# Designing an antibody against YafQ

This site on the mRNA interferase toxin YafQ poses a mixed chemical problem: hydrophobic side chains lie among acidic and basic ones, across helices and strands. An antibody must cover the oily surface without burying charges that have no partner.

Target sequence: MMRKISRSSEFKKDYKRVKKGKYRATIDESLVEILDILVNDKPIPPKYFDHPLKGNWRGFRDCHLHPDLLLIYKKVGNTVLELARLGSHSELF

Starting antibody Fv: VH: EVQLVESGGGLVQPGGSLRLSCAASGFTFSDDNMNWVRQAPGKGLEWVGQIKNKAKGYTTHYAESVKGRFTISRDDSKNSLYLQMNSLKTEDTAVYYCARESENVEDADQYWGQGTTVTVSS VL: DIVMTQTPLSLSVTPGQPASISCKSSQSVFEDPPLLGLNWVLQKPGQSPQRLIYEILNRDSGVPDRFSGSGSGTDFTLKISRVEAEDVGVYYCMQSSKPGTFGQGTKLEIK

In silico complex, binder last:
């Protein structure tokens, strides 16, 4: 079963910022790669260092697309993949 | 049941005008962006233009081939989309489709009407 | 103005075999929001167009899972893992990030 992708307003702003930065040439390919994995509930390769978040982010997960570039996301039920944030540790925390 | 029904097609001479309508039902029309797409006989699909939803301020965009001649409008109270076509040319001859584009993730499916035929000929 | 170029323009496939259609854009279709820009549309003989794939990866409701989309930047692919007779028609890629544009279409036939 394939999940539908939902994007927060913060994620949209984050993406625009990333497209102007260090990873502008690679972000689109890396994002599509991880999103294909996530929407299809495939096993996440270890290179992403995927892990749950705590505190204010309880219920969300963090994965690493590039050095110091994080995707914060949540799988909602069986049907939705929510994209919450995209950025460096300092930008998101 | 989602339905989109185009109407207003017909035969018109070059330089003439025609107004197409698209009647929508089965969904919240005001939440959707709406597109016009045309297909000349024996040819592929060509995007004509788009009007954004209420939340996006009803902004419009047009293909270069129709800019300045065609105007897209909508009336959310009537669940209707319109295409005003002025200064028609023979190359505007096509079947015209309306199509919805939803921004709602739970109802993201696209729907197309059956089309209405415009023939521009002397 | 983004030009969408499809290859091949015609494809003849034995039932049960895979098929792949390529779409190249003249410039990136990744816009705000990301992944919005690339769709795949099928027009079956005598029918109105229907979208199969939106945002590169997502299938519309009722579209079989043998259809999948991939790609990024300027290079995109629609794959059919096992072609069936009902899959005949013309396939279009379509970008919607910068006022919309369709590719020329790829006619799929059963051999």

All structures and binding effects here are computed, and none has been measured. H: and L: mark the antibody's heavy and light chains, each numbered sequentially; target residues have no prefix.

## V to P at position H:105

Problem: What does proline do here in CDR-H3?

Solution: Predicted affinity is lower than for the starting design. H:V105 rests against K4, but the proline candidate cannot be placed reliably on the target, so the cause is unclear.

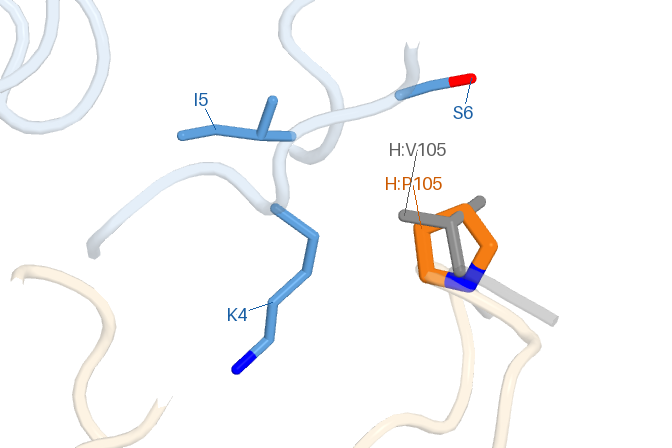
V to P at position H:105 near K4, I5 and S6, with the old side chain gray, the new one orange and target residues blue. The close-ups each come from a single predicted structure, whose polar contacts are dashed; some don't hold up in repeat predictions, and the text doesn't count them.

## D to T at position L:32 and P to L at position L:34

Problem: How do these CDR-L1 mutations fare together?

Solution: They are predicted to impair binding. L:D32 forms a salt bridge with K16, while L:P34 contacts F11, Y15 and L31 and makes a backbone hydrogen bond to R7. The candidate's pose is uncertain, and neither mutation can be blamed alone.

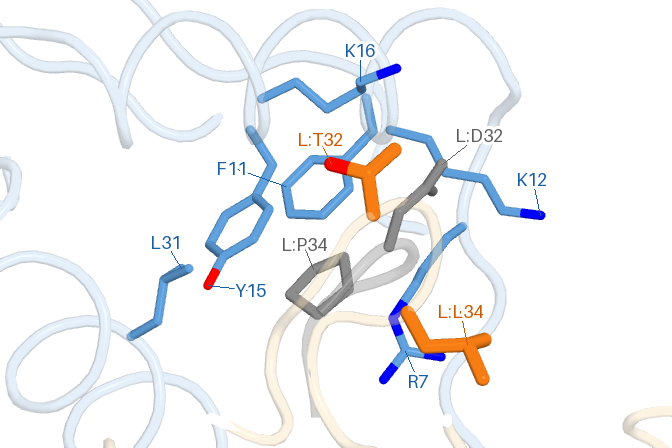
D to T at position L:32 and P to L at position L:34, with R7, F11, Y15, K16 and L31.

## A to P at position H:108 and N to Q at position L:58

Problem: What follows from a CDR-H3 proline and a longer CDR-L2 amide?

Solution: The candidate is predicted to bind much more tightly and becomes the best design so far. H:P108 packs against K4, where alanine has no lasting contact. L:N58 only brushes the target, whereas glutamine reaches M2 and I5 and hydrogen-bonds to the R3 backbone.

Nearby, L:I56 replaces L:L57 against V32, and L:Y54 and L:R59 lose their hydrogen bonds to K4. The new packing may outweigh these losses, though each mutation's share is unknown.

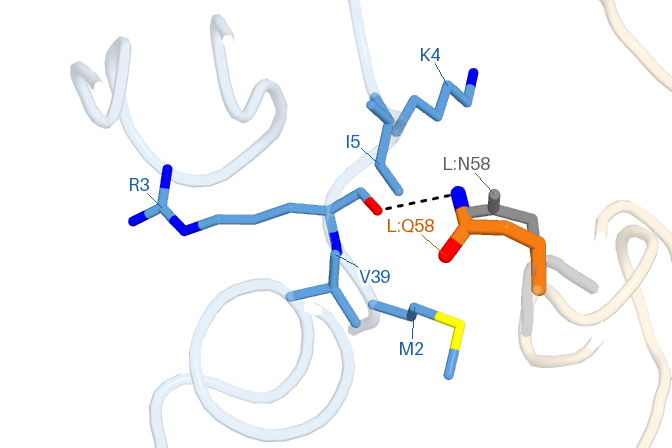
N to Q at position L:58, with M2, R3 and I5.

## L to D at position L:36

Problem: Does an acid suit this CDR-L1 position near R7?

Solution: It is predicted to weaken binding. Leucine grazes R7, but aspartate finds no steady partner, and L:F30 loses contact with V32. Hydrophobic bulk here may support the loop.

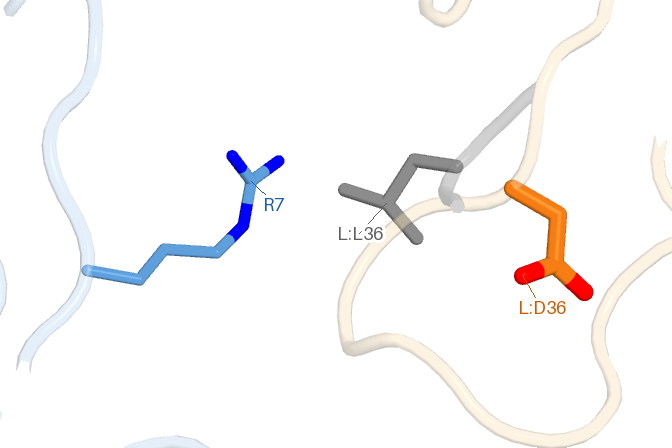
L to D at position L:36, with R7.

## S to R at position L:28

Problem: What does a positive charge in CDR-L1 do near D28?

Solution: Predicted affinity is essentially unchanged, so serine stays. Arginine turns a glancing contact with D28 into a salt bridge but also approaches the positive K19. Attraction and repulsion may cancel.

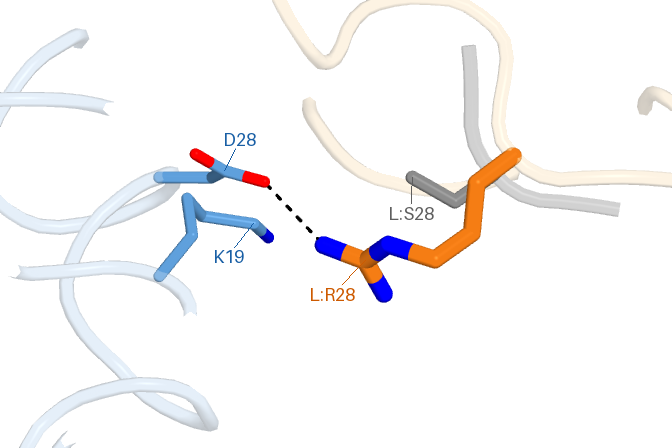
S to R at position L:28, with K19 and D28.

## E to Y at position L:55 and I to L at position L:56

Problem: How does CDR-L2 take an aromatic ring and a differently branched neighbor?

Solution: This is a far poorer predicted binder. Tyrosine gives up the L:E55 salt bridge to R7 and holds no contact of its own, while leucine meets V32 as isoleucine does. L:Q58 gains a hydrogen bond to the I5 backbone. The lost charge pair is the likelier cause, although neither mutation is tested alone.

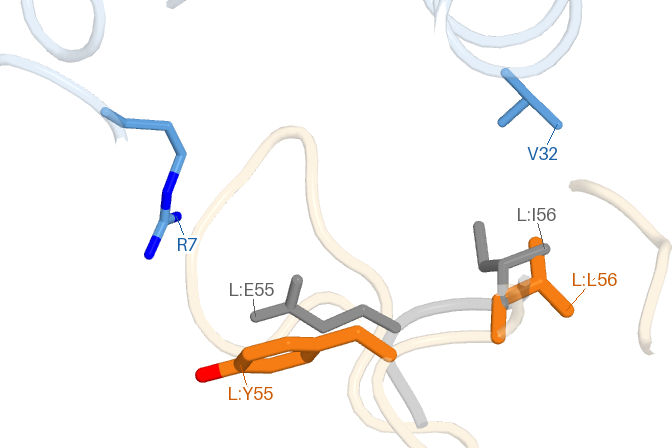
E to Y at position L:55 and I to L at position L:56, with R7 and V32.

## D to P at position H:107

Problem: What happens with adjacent prolines in CDR-H3?

Solution: The candidate is predicted to bind more weakly. Aspartate has no steady contact; the new proline meets K4, but H:P108 loses it. The contact merely changes hands, perhaps at a cost to the loop's shape.

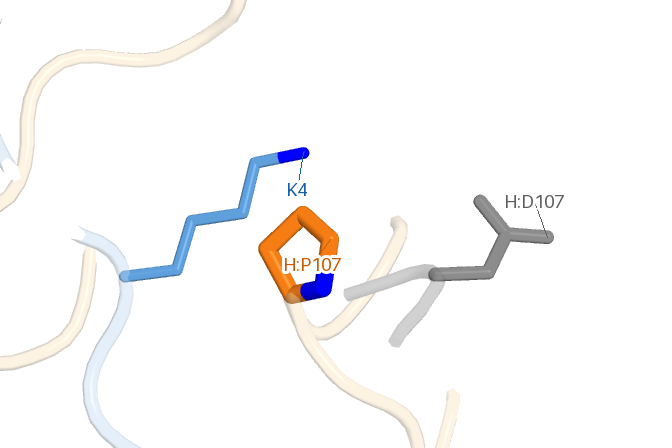
D to P at position H:107 near K4, with the old binder overlaid on the new pose.

## L to W at position L:36

Problem: How does a large aromatic side chain fare here in CDR-L1?

Solution: Predicted binding is about the same, and leucine remains. Where leucine skims R7, tryptophan lies against L31, V32 and L35. L:L57 regains V32 while L:F30 loses it, so the added packing may be offset by rearrangement.

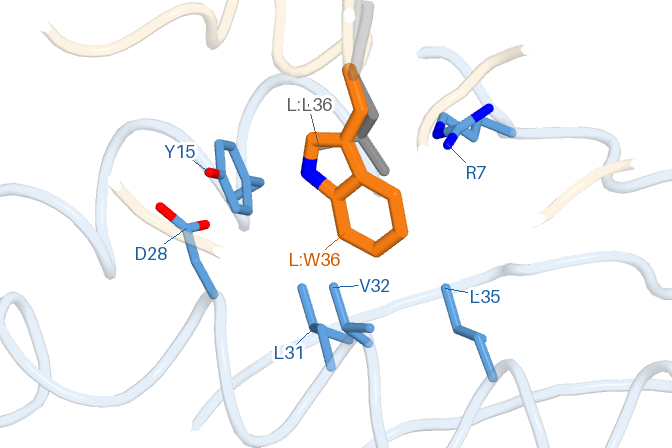
L to W at position L:36, with R7, L31, V32 and L35.

## V to L at position H:105 and Q to E at position L:58

Problem: What comes of a larger CDR-H3 side chain and a new CDR-L2 acid?

Solution: Predicted affinity is much lower. H:L105 packs against S6 instead of brushing K4 and I5, and L:L57 regains V32. However, L:E58 loses glutamine's packing with M2 and I5 and its hydrogen bond to R3. A carboxylate cannot donate that bond and is costly to bury, which may explain the result, though H:L105 could contribute.

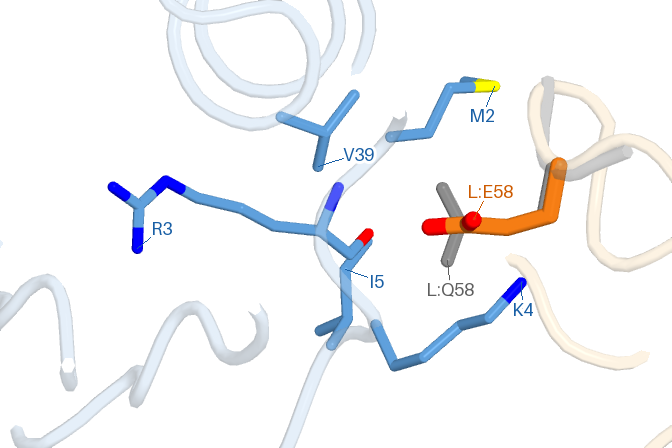
Q to E at position L:58, with M2, R3, I5 and V39.

## Q to L at position L:58

Problem: What if hydrocarbon replaces this amide?

Solution: The mutation is predicted to improve binding and joins the best design so far. Leucine forfeits the R3 hydrogen bond but keeps M2 and I5 and adds V39, while L:L57 returns to V32. Covering this hydrophobic patch appears to be worth more than the polar bond.

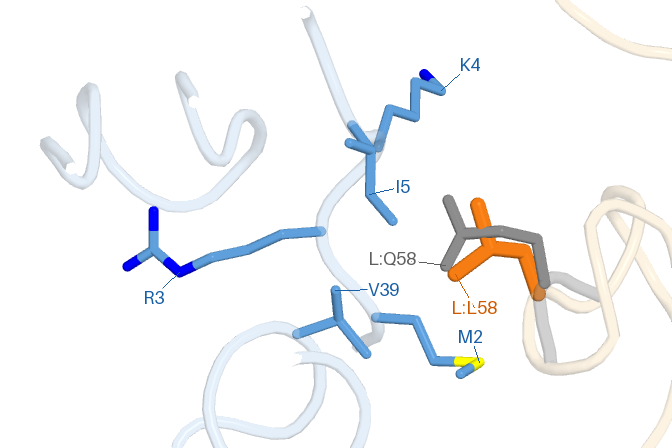
Q to L at position L:58, with M2, R3, I5 and V39.

## D to W at position L:32

Problem: Does K16 favor an acid or an aromatic ring?

Solution: Tryptophan is predicted to weaken binding. It packs against K16, which aspartate now only grazes, so the contacts do not explain the result. Longer-range attraction between aspartate and lysine may matter.

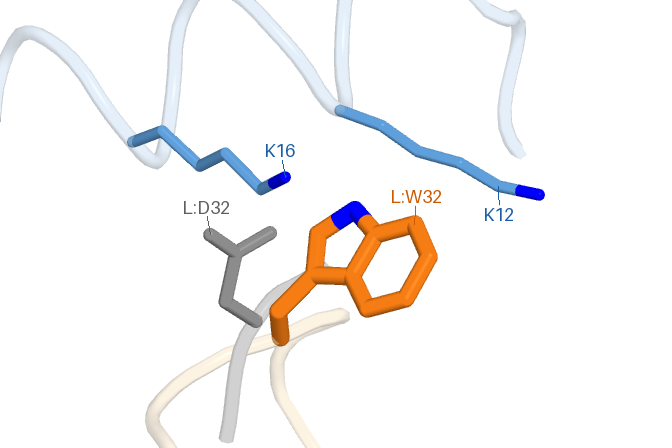
D to W at position L:32, with K12 and K16.

## L to V at position L:36

Problem: What does a shorter hydrophobic side chain do here?

Solution: It gives a poorer predicted binder. Leucine's light contacts with R7, V32 and L35 disappear, and L:L57 loses L35, although H:V105 gains I5. Together with aspartate and tryptophan, valine suggests that this position needs at least leucine's hydrophobic bulk.

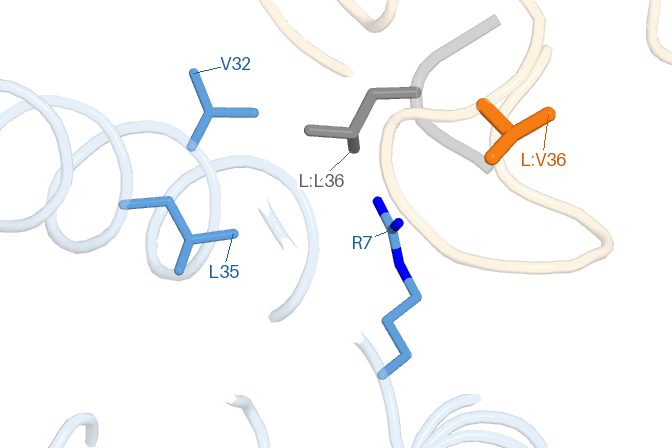
L to V at position L:36, with R7, V32 and L35.

## P to W at position H:108

Problem: How does a broad ring compare with a compact one in CDR-H3?

Solution: Predicted affinity is lower with tryptophan. Proline's contact with K4 goes unreplaced, and H:E106 loses its backbone hydrogen bond to K4. Proline may hold the loop in a shape that permits both.

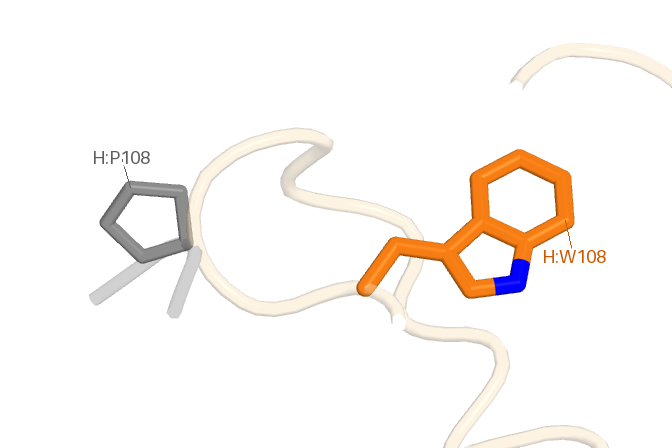
P to W at position H:108, with the old binder overlaid on the new pose.

## D to G at position L:32 and L to N at position L:58

Problem: What do a CDR-L1 glycine and a short CDR-L2 amide do together?

Solution: The candidate is predicted to bind far more weakly. Asparagine only skims M2, R3 and K4, giving up leucine's packing with M2, I5 and V39. Glycine trades a faint contact with K16 for one with Y15. H:V105 gains K4, but H:E106 loses its hydrogen bond there. Uncovering the hydrophobic patch probably matters, though glycine's effect cannot be separated.

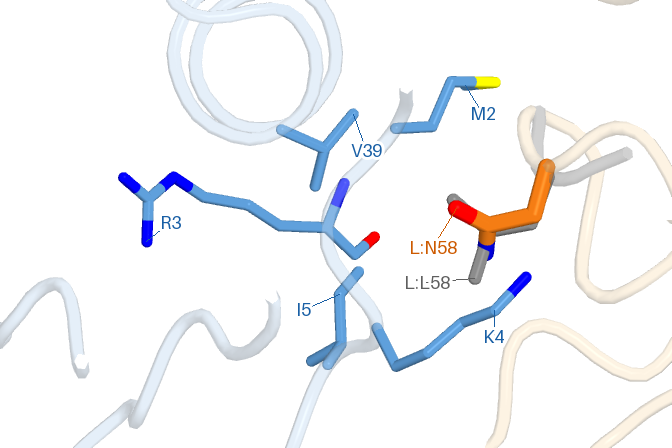
L to N at position L:58, with M2, R3, K4, I5 and V39.

## P to D at position L:33

Problem: What happens when an acid replaces this CDR-L1 proline?

Solution: The mutation is predicted to strengthen binding and is kept. Proline has no persistent contact at this stage, whereas aspartate lies against R7 and forms a salt bridge with it. L:P34 gains D28, while L:F30 loses D28 and V32. The added charge pair plausibly outweighs the lost packing.

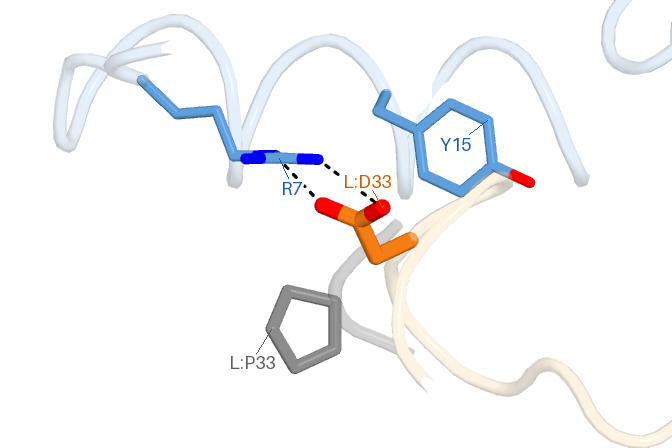
P to D at position L:33 near R7 and Y15, with the old binder overlaid on the new pose.

## What YafQ wants from a binder

The overall best design carries A to P at position H:108, P to D at position L:33 and N to L at position L:58, reached through glutamine. Its predicted affinity is much higher than the starting design's, and its interface is modelled with confidence.

Final sequence: VH: EVQLVESGGGLVQPGGSLRLSCAASGFTFSDDNMNWVRQAPGKGLEWVGQIKNKAKGYTTHYAESVKGRFTISRDDSKNSLYLQMNSLKTEDTAVYYCARESENVEDPDQYWGQGTTVTVSS VL: DIVMTQTPLSLSVTPGQPASISCKSSQSVFEDDPLLGLNWVLQKPGQSPQRLIYEILLRDSGVPDRFSGSGSGTDFTLKISRVEAEDVGVYYCMQSSKPGTFGQGTKLEIK

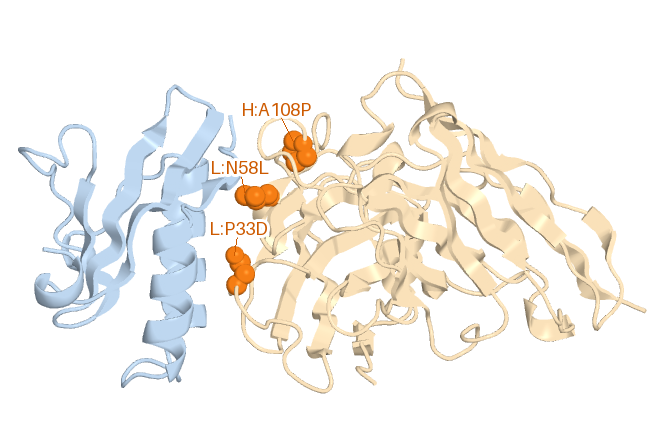
The final complex, with the target pale blue, the binder pale orange and mutated side chains as orange spheres.

The predictions favor hydrophobic cover in two places: L:L58 on M2, I5 and V39, and L:P34, L:L35 and L:L57 across the helical surface of Y15, L31, V32 and L35. They also favor acids facing basic residues, with L:D33 and L:E55 paired to R7 and L:D32 beside K16. In CDR-H3, the favored arrangement has proline at H:108 and a backbone hydrogen bond from H:E106, both engaging K4.

The predictions argue against removing those acids, placing a polar side chain at L:58, shrinking L:L36, enlarging H:P108 to tryptophan, or adding proline at H:105 or H:107. A new contact seems to offer little when it displaces another or brings like charges together.